# Mutating a nanobody against a cytochrome c domain-containing protein

The target is a cytochrome c domain-containing protein from Betaproteobacteria.

Target sequence: MKHLVTAAALTLGSACFAYDIPALYQGADIKQGEKLIAQHQCTACHQKKVGGDGSAIYKPDGKVNSLGALRGMVEACDQQLNLGLFPEEVNSVSAVINRDHYRFK

Starting nanobody, numbered sequentially along the chain: ELQLVESGGGLVQAGGSLTVSCAASGDTSSIILMGWSRQAPGKERELVAEIFAGGTIVYADTVKGRFTISRDNAKNTLYLQMNSLKPEDTAMYYCAADTWESPPDELHWGQGTQVTVSG

Structure prediction before any mutation:
Amino acid sequence: MKHLVTAAALTLGSACFAYDIPALYQGADIKQGEKLIAQHQCTACHQKKVGGDGSAIYKPDGKVNSLGALRGMVEACDQQLNLGLFPEEVNSVSAVINRDHYRFK
Amino acid sequence: ELQLVESGGGLVQAGGSLTVSCAASGDTSSIILMGWSRQAPGKERELVAEIFAGGTIVYADTVKGRFTISRDNAKNTLYLQMNSLKPEDTAMYYCAADTWESPPDELHWGQGTQVTVSG
């Protein structure tokens, strides 16, 4: 009984989470995007705007409805807040948000 | 208050070209995107093109390669250059804008300009 659980769980965990970064997000790095989101406190600002954990800002049937629109919105936030993100960093942030909230192709 | 006024619509022959414009006035400093949508008789309004404050541009697949969106920030004017026009491009063309202060589900809309493609 106990021996089946150990091997299967590790194998399944490794196989099902390979997120393919969309081609539009060329140069994106998932770990960089996660770092930038935490570093710039994106979640804290979103919590102030929409309440809760801030995730309600990521409405899949709203204004952000494509990979391009997602990147455009991240870029607009970078510009408004003067974060100083390079294009590949905008792509990195966009890729993480897409993975976690939108799953656009 | 932000105001959007479209102009430049008209009648054009299939294969022809036309540019429509949208002048933004009022509280324009916080615009995060501007775009064009269109509505043909009996159809739902559909996104045509949009440009974000940082310069990212998105086109609908149906117009990609034929239409070009641009913005003159000094004049707060949005343009849509439409080339290789087809009868199915006939629609009322609406300008839209989003601002930093707007609720997430709210856009500012203009009154529209009619584009009719004959032939």

All structures and binding effects here are model predictions, so experiments might show something different.

## Design 1: Phe52→Met

Phe52→Met in CDR2 is strongly disfavored by the calculation relative to the starting nanobody. Phe52 lies against the target's Ala69, Gly72 and Met73, whereas the mutant cannot be placed reliably. The small alanine and glycine probably leave a flat patch of helix that a rigid ring covers better than a flexible chain.

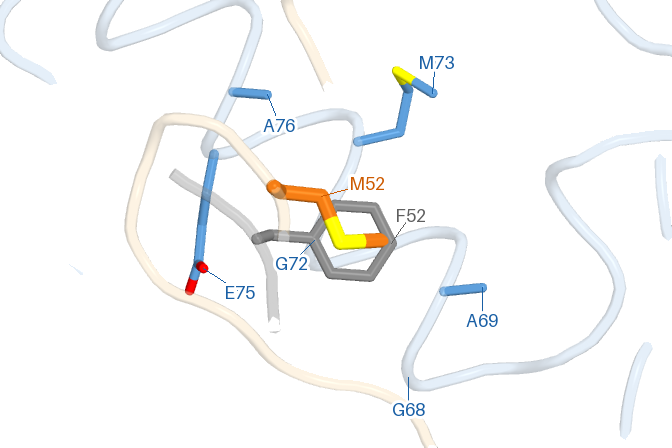
Phe52→Met, with the old side chain in gray, the new one in orange and target residues, including Ala69, Gly72 and Met73, in blue. In every panel, a dashed line is a polar contact in that particular model; the description keeps to bonds found in a majority of the models.

## Design 2: Gly54→Arg

Gly54→Arg is predicted to impair binding. This CDR2 glycine only grazes the target's Glu75 and Gln79. Arginine could in principle pair with the glutamate, but no dependable complex emerges. The loop may need glycine's small size or backbone freedom.

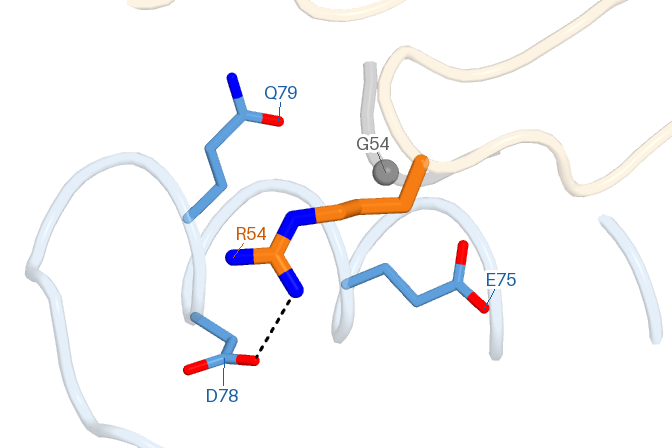
Gly54→Arg beside target Glu75, Asp78 and Gln79.

## Design 3: Ala53→Ser

Ala53→Ser is predicted to improve binding. Alanine hardly reaches the target's Gln79, while serine forms a hydrogen bond with it. The hydroxyl gives CDR2 a polar contact for very little extra bulk, which likely explains the gain. This design becomes the running best.

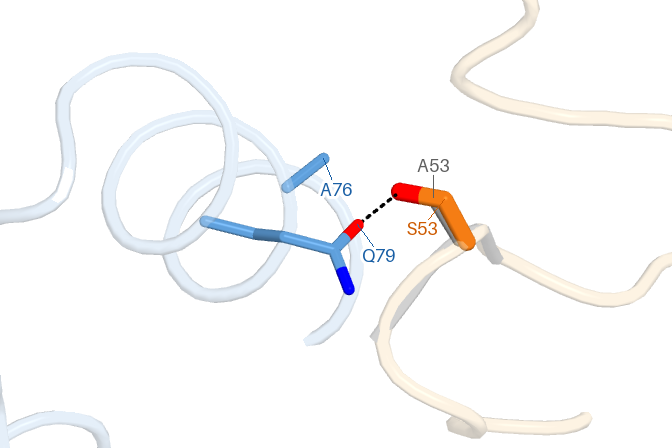
Ala53→Ser with target Ala76 and Gln79.

## Design 4: Val58→Thr

The calculation disfavors Val58→Thr against the new running best. Both side chains rest on the target's Gly68, but the binder's Gly55 loses its backbone hydrogen bond to target Glu75. Exchanging a methyl for a hydroxyl may shift how CDR2 sits, despite the similar shape.

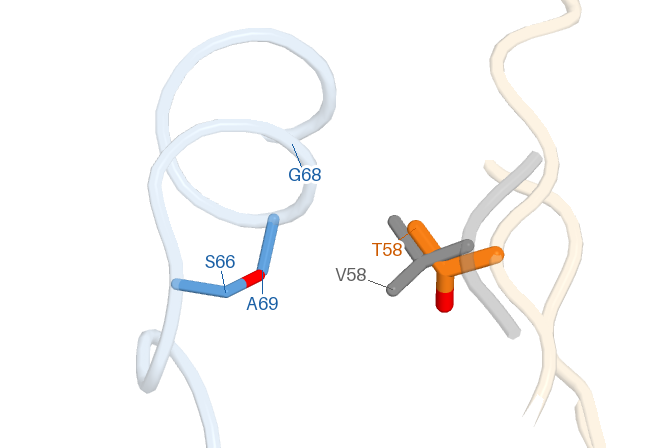
Val58→Thr near target Ser66, Gly68 and Ala69.

## Design 5: Trp100→Pro

Trp100→Pro in CDR3 is predicted to impair binding severely. In the running best, Trp100 nestles among the target's Lys49, Cys77, Gln80 and Leu81 and has a backbone hydrogen bond with that lysine. The mutant has no reliable placement. Proline cannot cover the same surface, and it may also distort the loop.

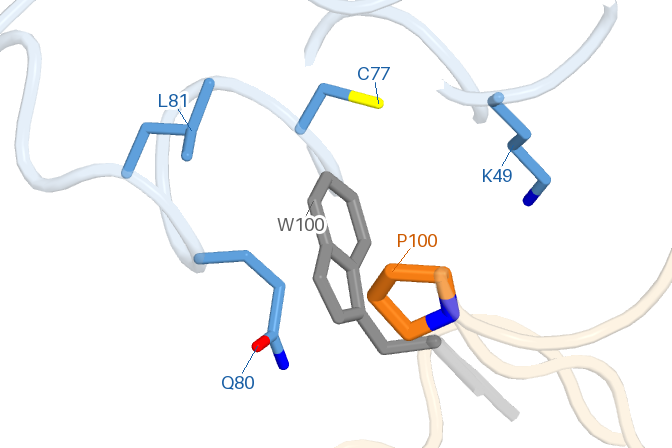
Trp100→Pro among target Lys49, Cys77, Gln80 and Leu81.

## Design 6: Phe52→Ser

Phe52→Ser is heavily disfavored by the calculation. Without the ring over the target's Ala69, Gly72 and Met73, no convincing complex is found. Small, polar serine and greasy methionine both fall far short, suggesting that this patch needs a broad nonpolar face.

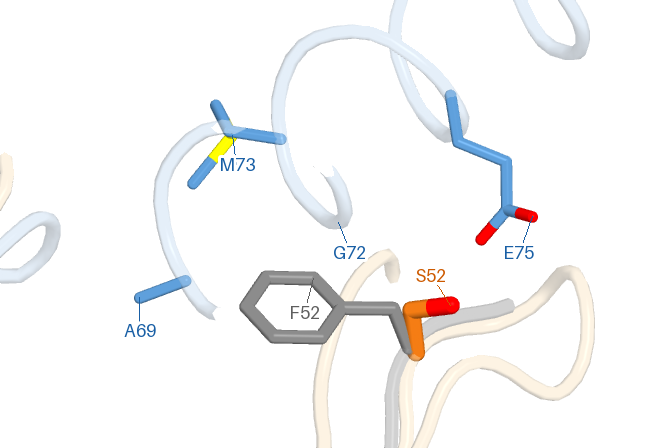
Phe52→Ser laid onto the earlier design's pose, with target Ala69, Gly72 and Met73.

## Design 7: Gly54→Glu

Gly54→Glu is predicted to impair binding greatly. The glycine sits at the edge of target Glu75 and Gln79, and the mutant's position is uncertain. Repulsion from that glutamate could add to the cost of losing glycine, but charge cannot be the whole story, since arginine is also disfavored.

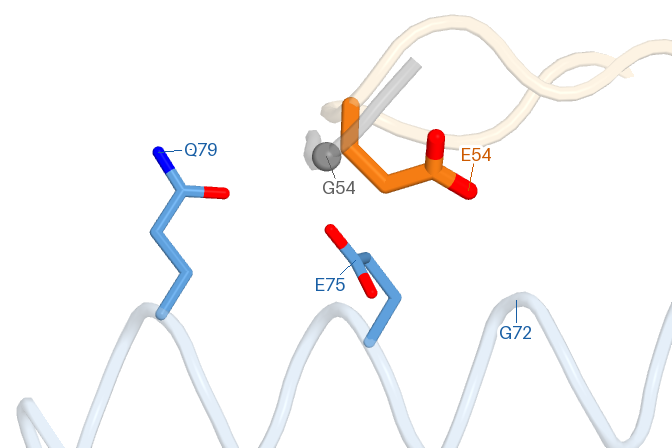
Gly54→Glu beside target Gly72, Glu75 and Gln79.

## Design 8: Ile32→Val/Gly54→Tyr/Trp100→Leu

The calculation strongly disfavors Ile32→Val/Gly54→Tyr/Trp100→Leu. Together these shorten a CDR1 residue that touches target Met73 and Ala76, add bulk to CDR2 and remove the large CDR3 ring. No trustworthy pose results, and the loss cannot be assigned to any one mutation.

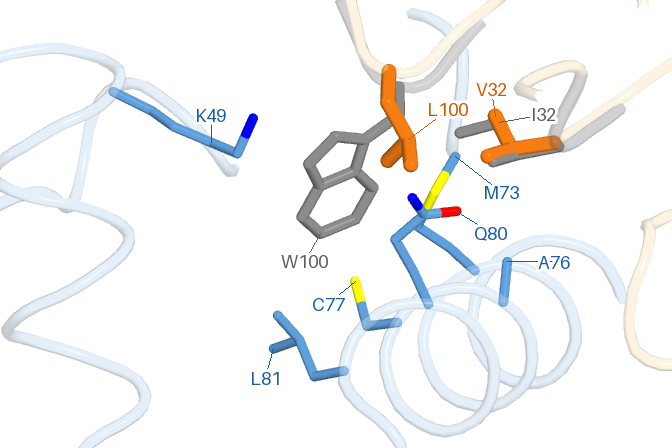
Trp100→Leu and Ile32→Val laid onto the earlier design's pose, with target Lys49, Met73, Ala76 and Gln80.

## Design 9: Trp100→Tyr

Trp100→Tyr is predicted to impair binding. Tyrosine is still aromatic, yet the model no longer settles on a clear arrangement. Its smaller, more polar ring probably cannot span the target's surface from Lys49 to Cys77, Gln80 and Leu81 as tryptophan does.

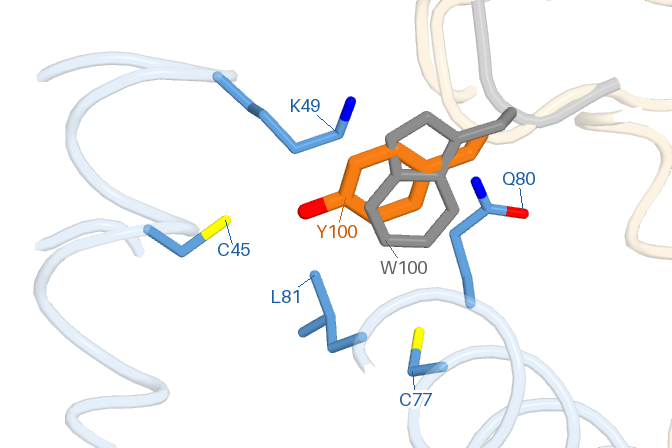
Trp100→Tyr with target Cys45, Lys49, Cys77, Gln80 and Leu81.

## Design 10: Ser53→Leu/Val58→Asn/Trp100→Ile

Ser53→Leu/Val58→Asn/Trp100→Ile is disfavored by a wide margin in the calculation. It removes the hydroxyl that bonds to target Gln79, makes the residue over target Gly68 polar and gives up the tryptophan. Any of these could matter, and there is no reliable structure to separate them.

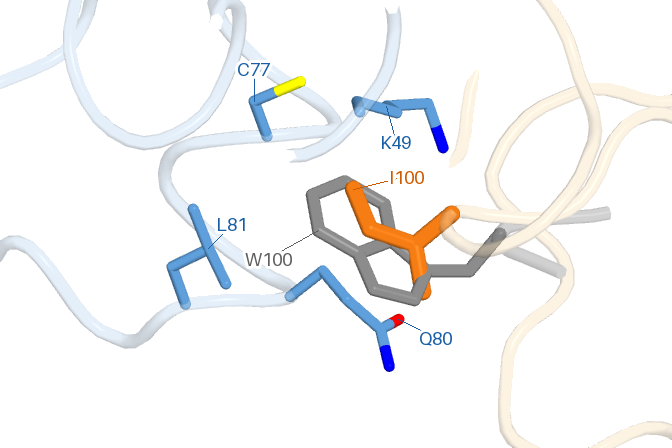
Trp100→Ile among target Lys49, Cys77, Gln80 and Leu81.

## Design 11: Phe52→Leu/Ser53→Thr/Gly54→Thr

Phe52→Leu/Ser53→Thr/Gly54→Thr is predicted to impair binding sharply. These CDR2 neighbors normally follow the target helix from Ala69 to Gln79, and the mutant finds no definite seat. Position 53 keeps a hydroxyl, so the earlier single mutations point toward the lost ring and glycine, though neither is isolated here.

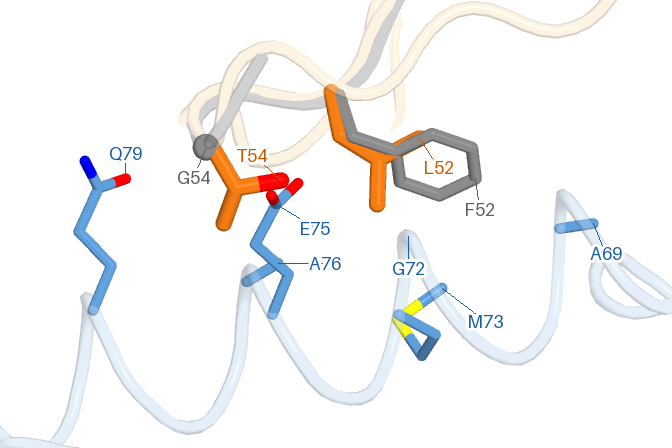
Phe52→Leu and Gly54→Thr laid onto the earlier design's pose, with target Ala69, Gly72, Met73, Glu75 and Gln79.

## Design 12: Val58→Gln

Val58→Gln is disfavored by the calculation. Glutamine keeps the contact with target Gly68, adds one with target Ala69 and hydrogen-bonds to target Ser66. However, the hydrogen bonds from binder Gly55 to target Glu75 and from binder Thr56 to target Arg71 disappear. The new contacts seem to be worth less than the ones they displace.

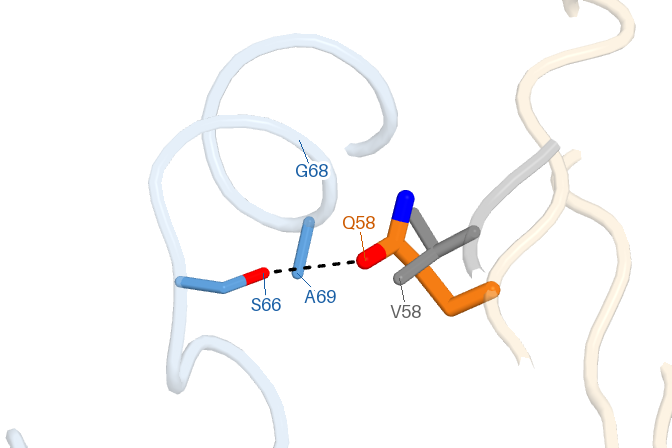
Val58→Gln near target Ser66, Gly68 and Ala69.

## Design 13: Ser30→Asn/Leu33→Phe/Pro104→Leu

Ser30→Asn/Leu33→Phe/Pro104→Leu is favored by the calculation, and all three mutations enter the running best. In CDR3, Leu104 retains proline's backbone hydrogen bond to target Lys63 and adds packing against the target's Val50, Ile57 and Lys59. The binder's Trp100 gains contact with target Ala76 and a hydrogen bond to target Gln80, while leaving target Leu81.

CDR1 positions 30 and 33 make no lasting target contact before or after. Leucine reaching a largely hydrophobic patch is therefore a plausible explanation, but it is never tested alone, and the CDR1 mutations could act indirectly.

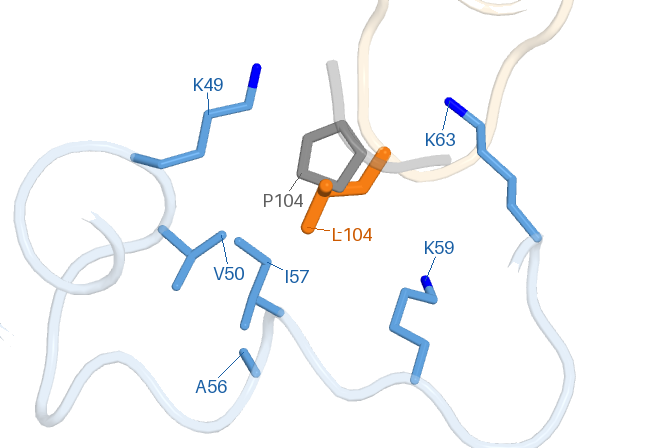
Pro104→Leu with target Val50, Ile57, Lys59 and Lys63.

## Design 14: Asp98→Trp

Asp98→Trp is predicted to impair binding relative to the updated running best. Tryptophan still touches target Lys63 and reaches target Met73, but the salt bridge to the lysine is gone. The binder's Pro103 and Glu106 also lose their backbone hydrogen bonds to that lysine, although its Asp105 gains one and its Trp100 picks up target Met73. Extra nonpolar contact apparently does not repay the disruption around the positive charge.

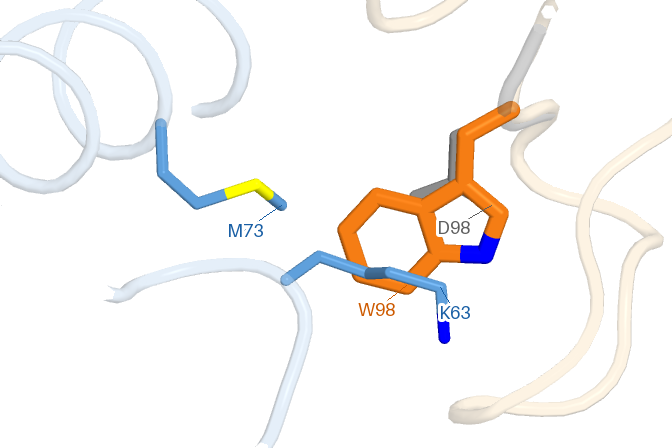
Asp98→Trp beside target Lys63 and Met73.

## Design 15: Thr56→His

The calculation strongly disfavors Thr56→His. Threonine hydrogen-bonds to the target's Arg71 and Glu75, with a backbone bond to the latter as well. Histidine instead lies against the target's Gly68, Arg71 and Gly72 and bonds to the Gly68 backbone. The binder's Gly55 also lets go of target Glu75, so the bulkier ring probably dislodges an important polar anchor.

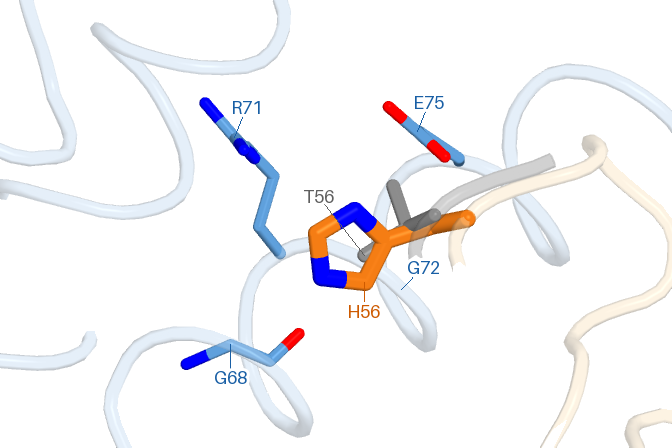
Thr56→His with target Gly68, Arg71, Gly72 and Glu75.

## Design 16: Ile32→Leu

Ile32→Leu is predicted to improve binding and joins the running best. The side chain's contact moves from target Met73 to target Ala76, and the binder's Phe33 now meets the methionine. The binder's Trp100 regains target Leu81 while giving up target Ala76 and its hydrogen bond to target Gln80. With size unchanged, the different branching may let these nonpolar side chains share the helix surface better.

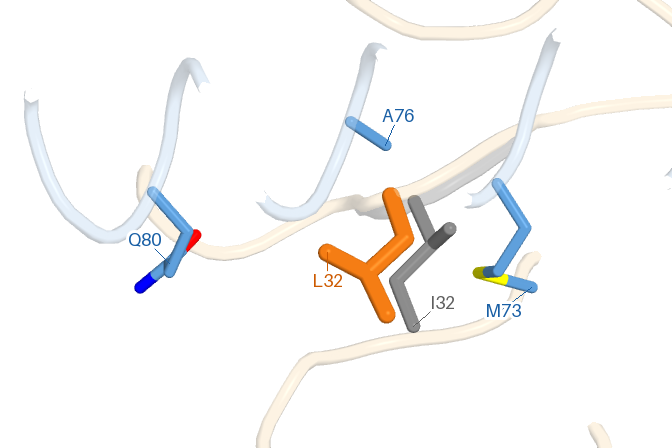
Ile32→Leu near target Met73, Ala76 and Gln80.

## Design 17: Gly54→Tyr

Gly54→Tyr is predicted to impair binding drastically. Where glycine skims the target's Glu75 and Gln79, tyrosine yields no credible complex. Positive, negative and aromatic replacements are all disfavored on their own, which fits a constraint on space or backbone shape.

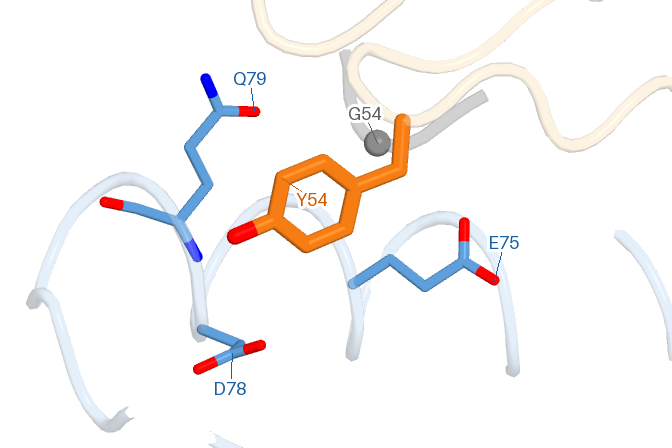
Gly54→Tyr beside target Glu75, Asp78 and Gln79.

## Design 18: Leu32→Phe/Gly54→Glu/Val58→Ile

Leu32→Phe/Gly54→Glu/Val58→Ile is heavily disfavored by the calculation. It enlarges the residues facing target Ala76 and Gly68 and puts an acid near target Glu75, leaving the binding mode unresolved. Gly54→Glu alone is very costly in an earlier background, so this says little about the other two mutations.

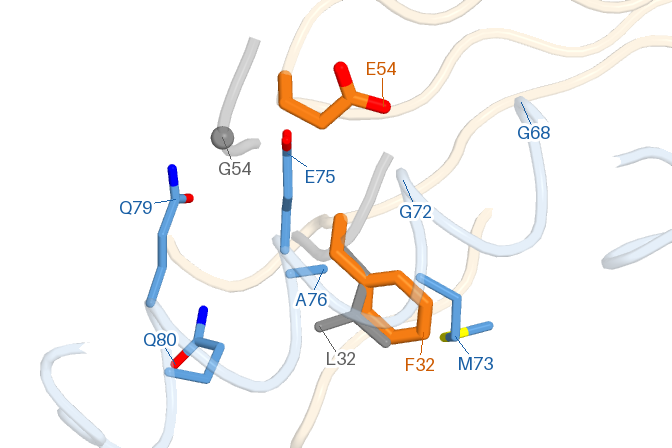
Gly54→Glu and Leu32→Phe with target Met73, Glu75, Ala76 and Gln79.

## The overall best: Ser30→Asn/Ile32→Leu/Leu33→Phe/Ala53→Ser/Pro104→Leu

Design 16 is the overall best, carrying forward the mutations of designs 3 and 13. The calculation strongly favors it over the starting nanobody, although confidence in its predicted interface is only moderate.

Final sequence: ELQLVESGGGLVQAGGSLTVSCAASGDTSNILFMGWSRQAPGKERELVAEIFSGGTIVYADTVKGRFTISRDNAKNTLYLQMNSLKPEDTAMYYCAADTWESPLDELHWGQGTQVTVSG

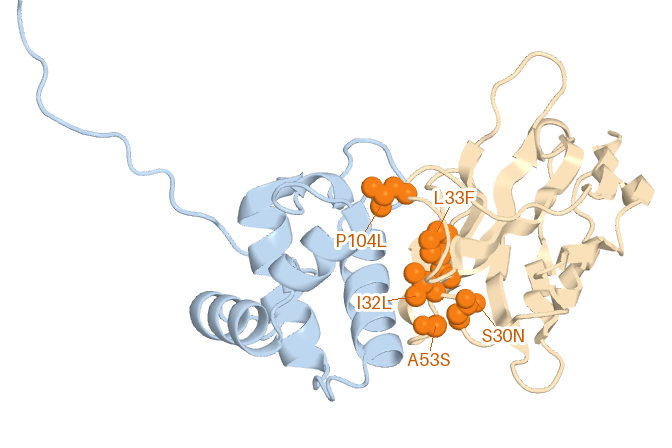
The whole final complex, with the target in pale blue, the binder in pale orange and the side chains that differ from the start as orange spheres.

## What this target wants from a binder

In CDR2, the predictions favor a close fit along the target helix. That means aromatic Phe52 over the target's Ala69, Gly72 and Met73, a small hydroxyl at Ser53 for target Gln79, and Thr56 bonding to target Arg71 and Glu75, supported by the binder's Gly55 backbone. Glycine at 54 and valine at 58 are preferred over every replacement tried.

In CDR3, they favor the large ring of Trp100 against target Cys77, Gln80 and Leu81, and acidic Asp98 working with the loop backbone to hold target Lys63. In CDR1, nonpolar Leu32 suits target Ala76. The best design also sets Phe33 against target Lys63 and Met73 and Leu104 against target Val50 and Ile57, though neither mutation is tested separately.

The predictions argue against shrinking the binder's rings at 52 and 100, adding bulk at 54, or trading the polar bonds to the target's Lys63, Arg71 and Glu75 for extra packing.